The target is 6-carboxy-5,6,7,8-tetrahydropterin synthase from Acidobacteriota: MKGALKIELGRRYRFAASHRLHSPHLSEDENYRVFGKCNNPHGHGHNYVLEVSFSGGIDPATGMIANLSDLDAFVQRQVLEEFDHRSLNEDVAAFRGKVPTTENLCMEIFRRLKTFHHAKLERIRIEETGKNSFEYAGDHLEESPT

The starting design is a 68-residue minibinder: DEEEEEFEEFKEFAAKLMKKLFKRTENPDNVFAYVYFEVDDKTYVVKYEASDDDDDKKGRVYIVRLRR

The site centres on a strand near the target's N-terminus. The binder's first strand pairs with it through backbone hydrogen bonds, while the binder's first helix covers target residues including I7, M64 and I65. All structures and binding effects here are computed, not measured. Each candidate is made from, and compared with, the best design so far, called the incumbent.

Would L21Q/N27D make a stronger or a weaker binder?

Prediction: Stronger, it seems, and it becomes the incumbent. In the binder's helix, L21 lies against target M64 and I65. Glutamine keeps M64, reaches L9 and hydrogen-bonds to the I65 backbone. Binder loop position 27 keeps its backbone bond to target R11. The new polar anchor may explain the gain, though neither change is tested alone.

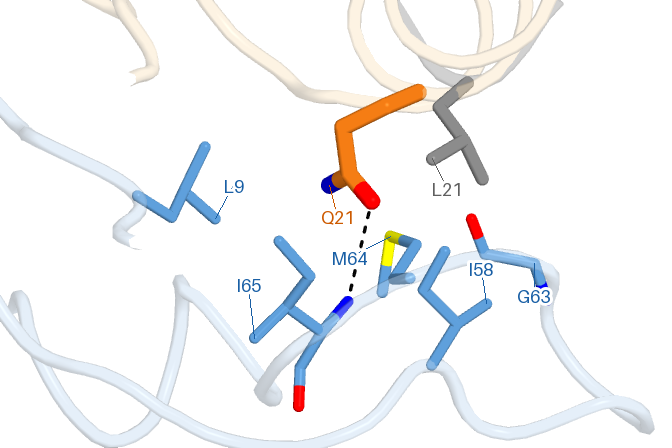
L21Q near target L9, M64 and I65, with the old side chain gray, the new one orange and target residues blue. Dashes in these pictures mark polar contacts in a single prediction; the discussion ignores those that don't recur across predictions.

Would F13Y/N30T/F37Y be worth keeping?

Prediction: Not especially; modelled binding barely changes, and the incumbent stays. Binder helix position 13 touches target M1 and L5 either way. In the loop, T30 trades side-chain contacts with target R12 and R14 for a hydrogen bond to R11. On the strand, Y37 adds contact with target L5 and bonds to the K2 and G3 backbone. Gains and losses may cancel.

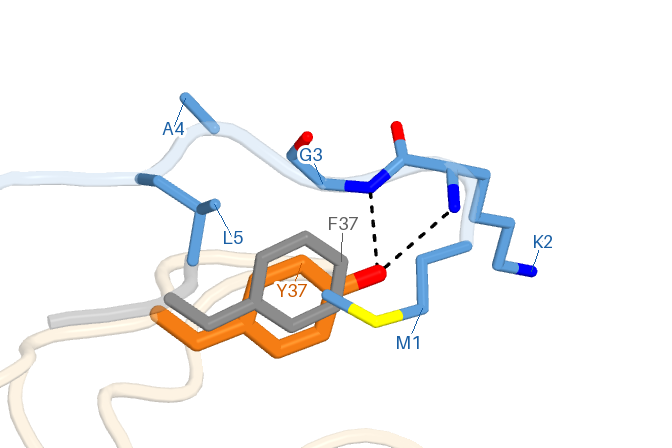
F37Y beside target residues M1 through L5.

Would E9D hurt how the binder sticks?

Prediction: No, likely no real effect, so the incumbent stands. Binder helix residue E9 only grazes target M1, and the shorter aspartate has no lasting contact. There is apparently little here to lose.

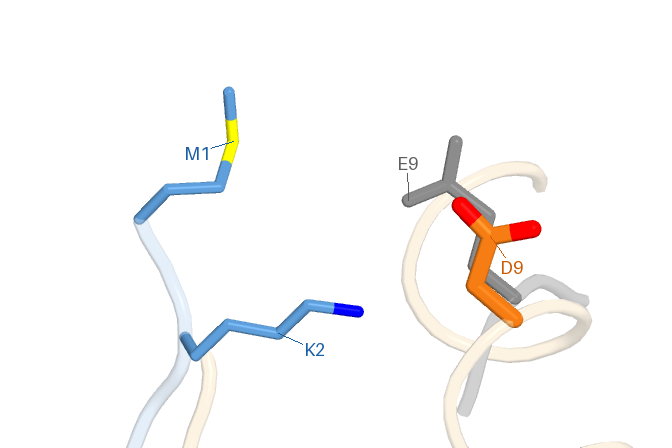
E9D near target M1 and K2.

Would the binder lose grip with Y36H/E38V?

Prediction: No, its grip should stay about the same, and the incumbent remains. Both strand positions keep their backbone bonds, to target K6 and A4 respectively. Like tyrosine, H36 rests against target K6 and E8, and it also hydrogen-bonds to E8, so another polar ring seems acceptable.

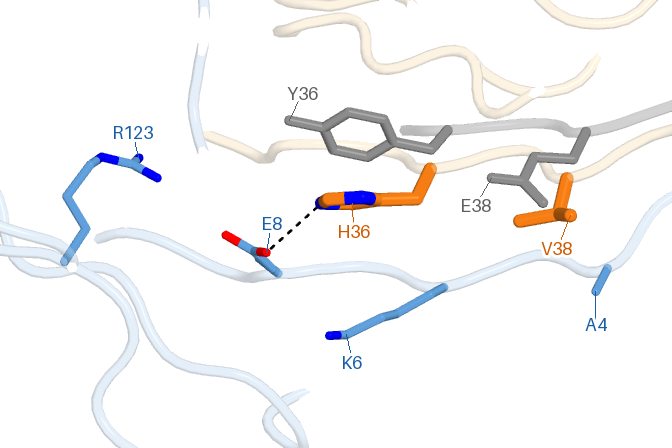
Y36H and E38V with target A4, K6, E8 and R123.

Is F32I a stronger or a weaker candidate?

Prediction: Weaker, it seems, and it is dropped. The binder's strand residue F32 lies over target G10, among R11, R12 and E51. Isoleucine keeps the backbone bond to G10, but its side chain touches only R12. Glycine leaves an open space on a sheet, which a flat ring probably covers better than a branched side chain.

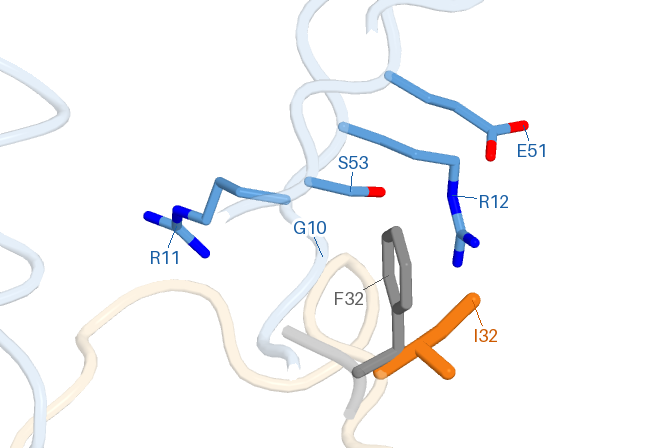
F32I among target G10, R11, R12, E51 and S53.

Is A33L worth adopting?

Prediction: Yes, computed binding improves, giving a new incumbent. Both alanine and leucine at this strand position touch target L9. Elsewhere, binder F13 gains target I7 and I58, and binder F22 gains target L68, while some other contacts disappear. The larger hydrophobic side chain may fill space and reseat the helix.

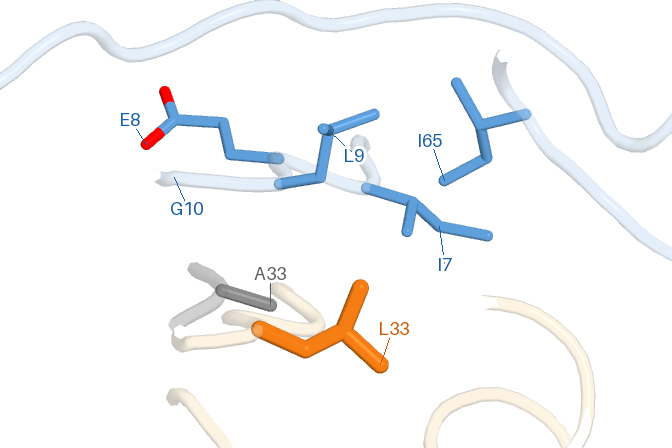
A33L near target I7, L9 and I65.

With L33 in place, would F32I hurt binding?

Prediction: Yes, it is expected to hurt, so F32 stays. This time isoleucine keeps the ring's contacts with target G10, R12 and E51, so lost partners at this position cannot explain the result. Shape may matter more, and the binder's neighbouring L33 also loses touch with target L9.

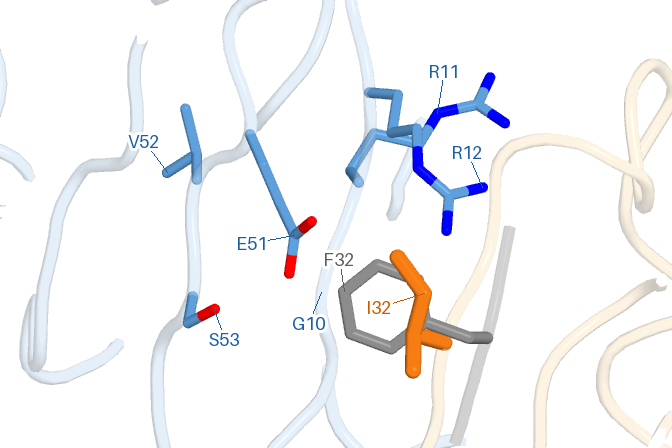
F32I beside target G10 through R12 and E51 through S53.

Would A14L/Y62S cost the binder any grip?

Prediction: Yes, its modelled grip loosens, and the pair is discarded. Neither position 14 in the binder's helix nor 62 in its third strand holds a target contact before or after. The contacts don't explain the decline; disturbed packing within the binder is one possibility.

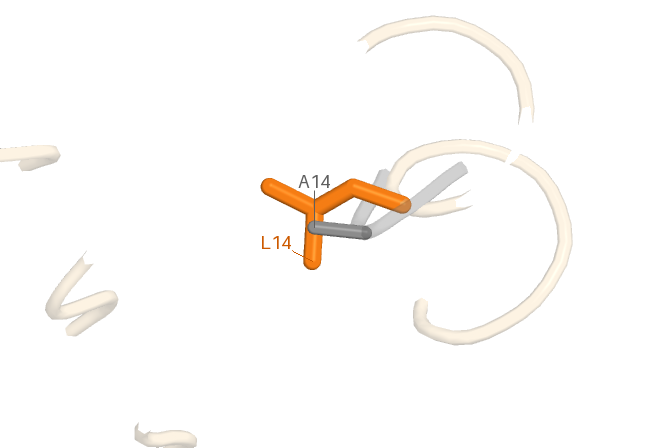
A14L, with no target residue close enough to draw.

Would F32I/Y36F bind more strongly or more weakly?

Prediction: Far more weakly, it seems, and the incumbent holds. Binder I32 again keeps the ring's partners. F36 still lies against target K6 and E8, but loses the hydroxyl's bond to E8 and a backbone bond to L5. Binder Q21 also loses its bonds to the target backbone. F32I alone costs less on this incumbent, which suggests that removing the hydroxyl adds to the damage.

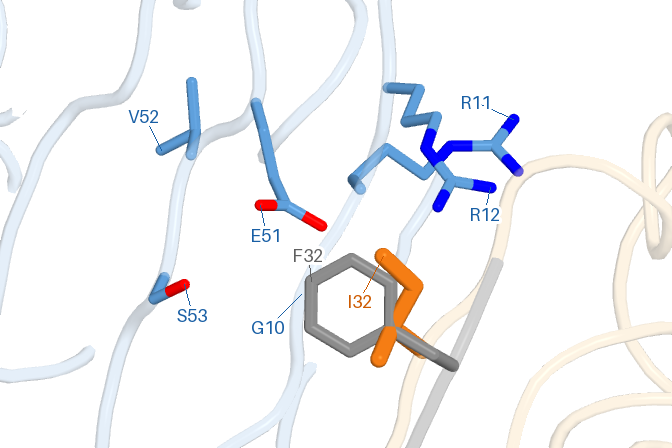
F32I with target G10, R11, R12 and E51.

Would R24N/Y34R/G59F earn a place in the design?

Prediction: Yes, binding is expected to improve, and this becomes the incumbent. In the binder's helix, N24 touches target M64, where R24 has no stable partner. On the strand, R34 keeps the backbone bond to target E8 but sits near the like-charged R123. Position 59, in the third strand, stays out of contact. Binder L17, Q21 and T25 gain target I65, L9 and L68 respectively, so closer packing may help, but no single change can take the credit.

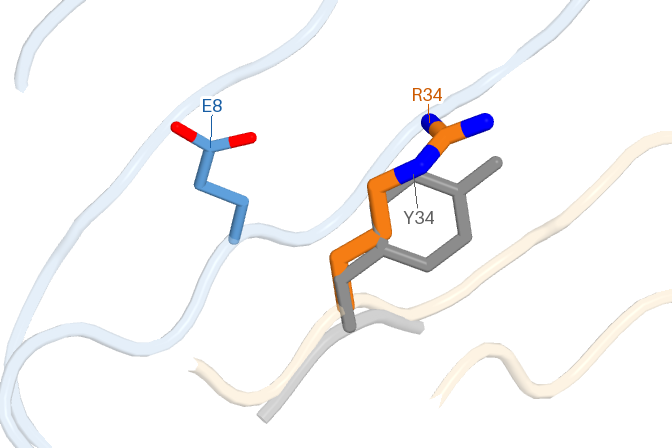
Y34R opposite target E8.

Would V35E harm the binder's hold on the target?

Prediction: Yes, it is predicted to hurt, and V35 is retained. This strand valine sits against target I7, whereas glutamate touches A4 instead. The likely cost is putting a charge where a nonpolar, strand-favoring residue meets a hydrophobic surface.

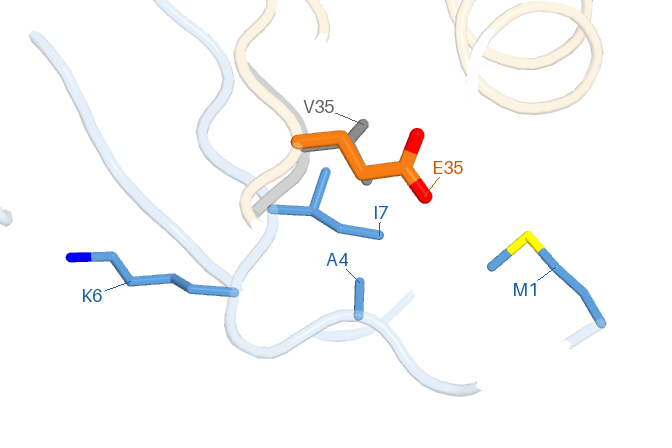
V35E near target M1, A4, K6 and I7.

Would the grip loosen with T25I?

Prediction: No, it should stay about level, leaving the incumbent in place. Binder loop residue T25 rests on target L68, while isoleucine only brushes L68 and R11. Binder F22 picks up L68 as V31 lets it go, so contacts seem to shuffle without net benefit.

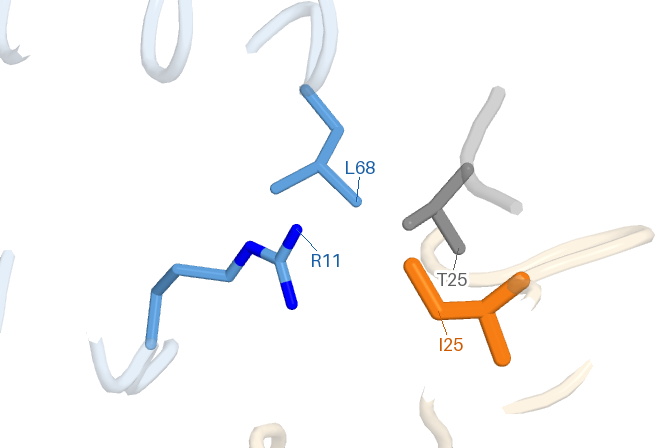
T25I near target R11 and L68.

Does L17H/N24E/F32E make a stronger or a weaker candidate?

Prediction: Much weaker, it seems, and it is rejected. In the binder's helix, H17 keeps target I58 but loses I65, and E24 still touches M64. On the strand, E32 keeps its backbone bond but gives up all the ring's packing and brings a negative charge near target E51. New salt bridges from binder R34 to target E8 and E51 do not compensate. F32E is a plausible culprit, though it is not isolated.

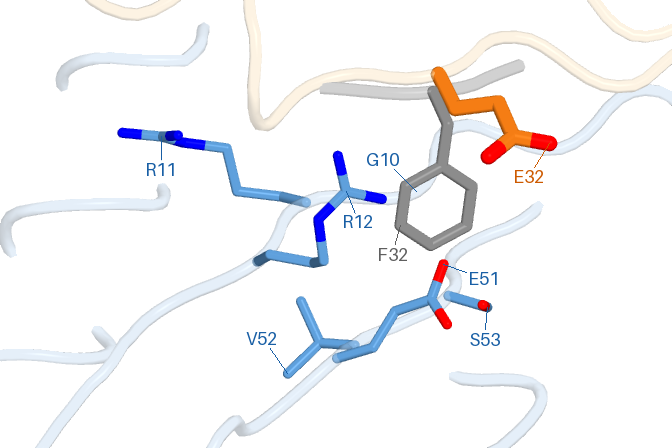
F32E among target G10, R11, R12 and E51.

Would F10L be worth carrying forward?

Prediction: Not especially; computed binding hardly moves, so F10 stays. This helix ring touches target M1, G3 and A4, while leucine touches L5. Binder Y36 loses its bonds to target L5 and E8 without evident cost, so those bonds are not always essential.

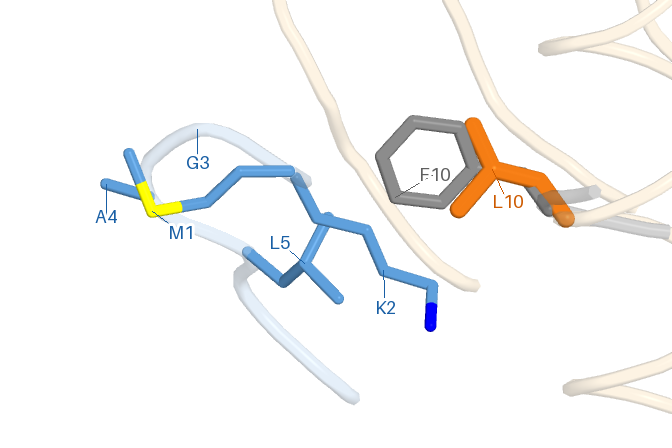
F10L beside target residues M1 through L5.

Would F10L/N30G hurt how the binder sticks?

Prediction: Yes, it is expected to hurt badly, and the incumbent stays. Binder L10 now has no lasting contact. In the loop, G30 keeps the backbone bond to target R12 but loses asparagine's packing against R12 and hydrogen bond to R14. Since F10L alone is neutral, N30G is implicated, by itself or in combination. The earlier T30 candidate loses those contacts without penalty but bonds to target R11, so the trouble may be glycine's flexibility or its lack of any side chain.

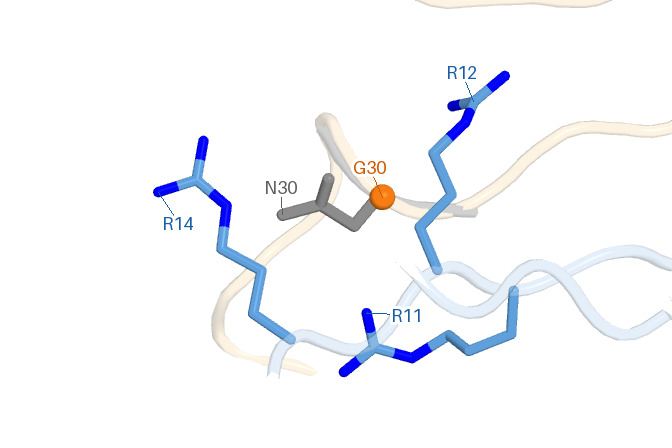
N30G near target R11, R12 and R14.

Would the binder lose its hold with F10Y?

Prediction: No, its modelled grip is about the same, and the change is not adopted. Tyrosine keeps target M1 and swaps packing against G3 and A4 for hydrogen bonds to the K2 and G3 backbone, apparently an even trade.

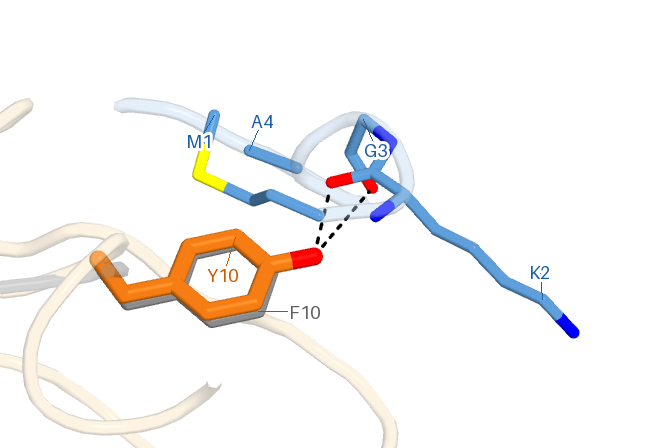
F10Y beside target M1, K2, G3 and A4.

The best design overall carries L21Q/R24N/N27D/A33L/Y34R/G59F. It is predicted to bind far better than the start, with a confidently modelled interface.

Its sequence is: DEEEEEFEEFKEFAAKLMKKQFKNTEDPDNVFLRVYFEVDDKTYVVKYEASDDDDDKKFRVYIVRLRR

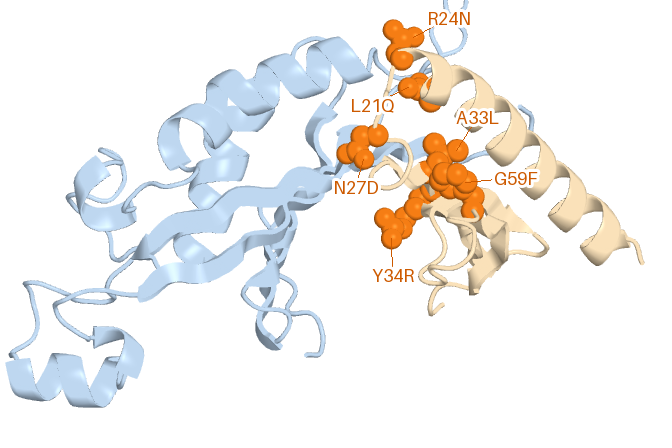
The whole final complex, with the target pale blue, the binder pale orange and side chains that differ from the start as orange spheres.

The predictions favor a binder that pairs with the target's strand through the backbone at positions 30, 32, 34 and 36. Along that stretch, they prefer a polar side chain at 30, phenylalanine at 32 over target G10, leucine rather than alanine at 33, a nonpolar residue at 35 against target I7, and probably a ring that can hydrogen-bond at 36. In the favored helix, hydrophobic F13 and L17 cover target I7, I58 and I65, while Q21 bonds to the backbone of target I65 and A66.

Binder positions 9, 10 and 37, near the target's N-terminus, appear tolerant of the changes tried, as does 25. The predictions argue against isoleucine at 32, a negative charge at 35 and probably at 32, and glycine at 30. They also call for care at positions such as 14 and 62, where changes may cost binding without touching the target.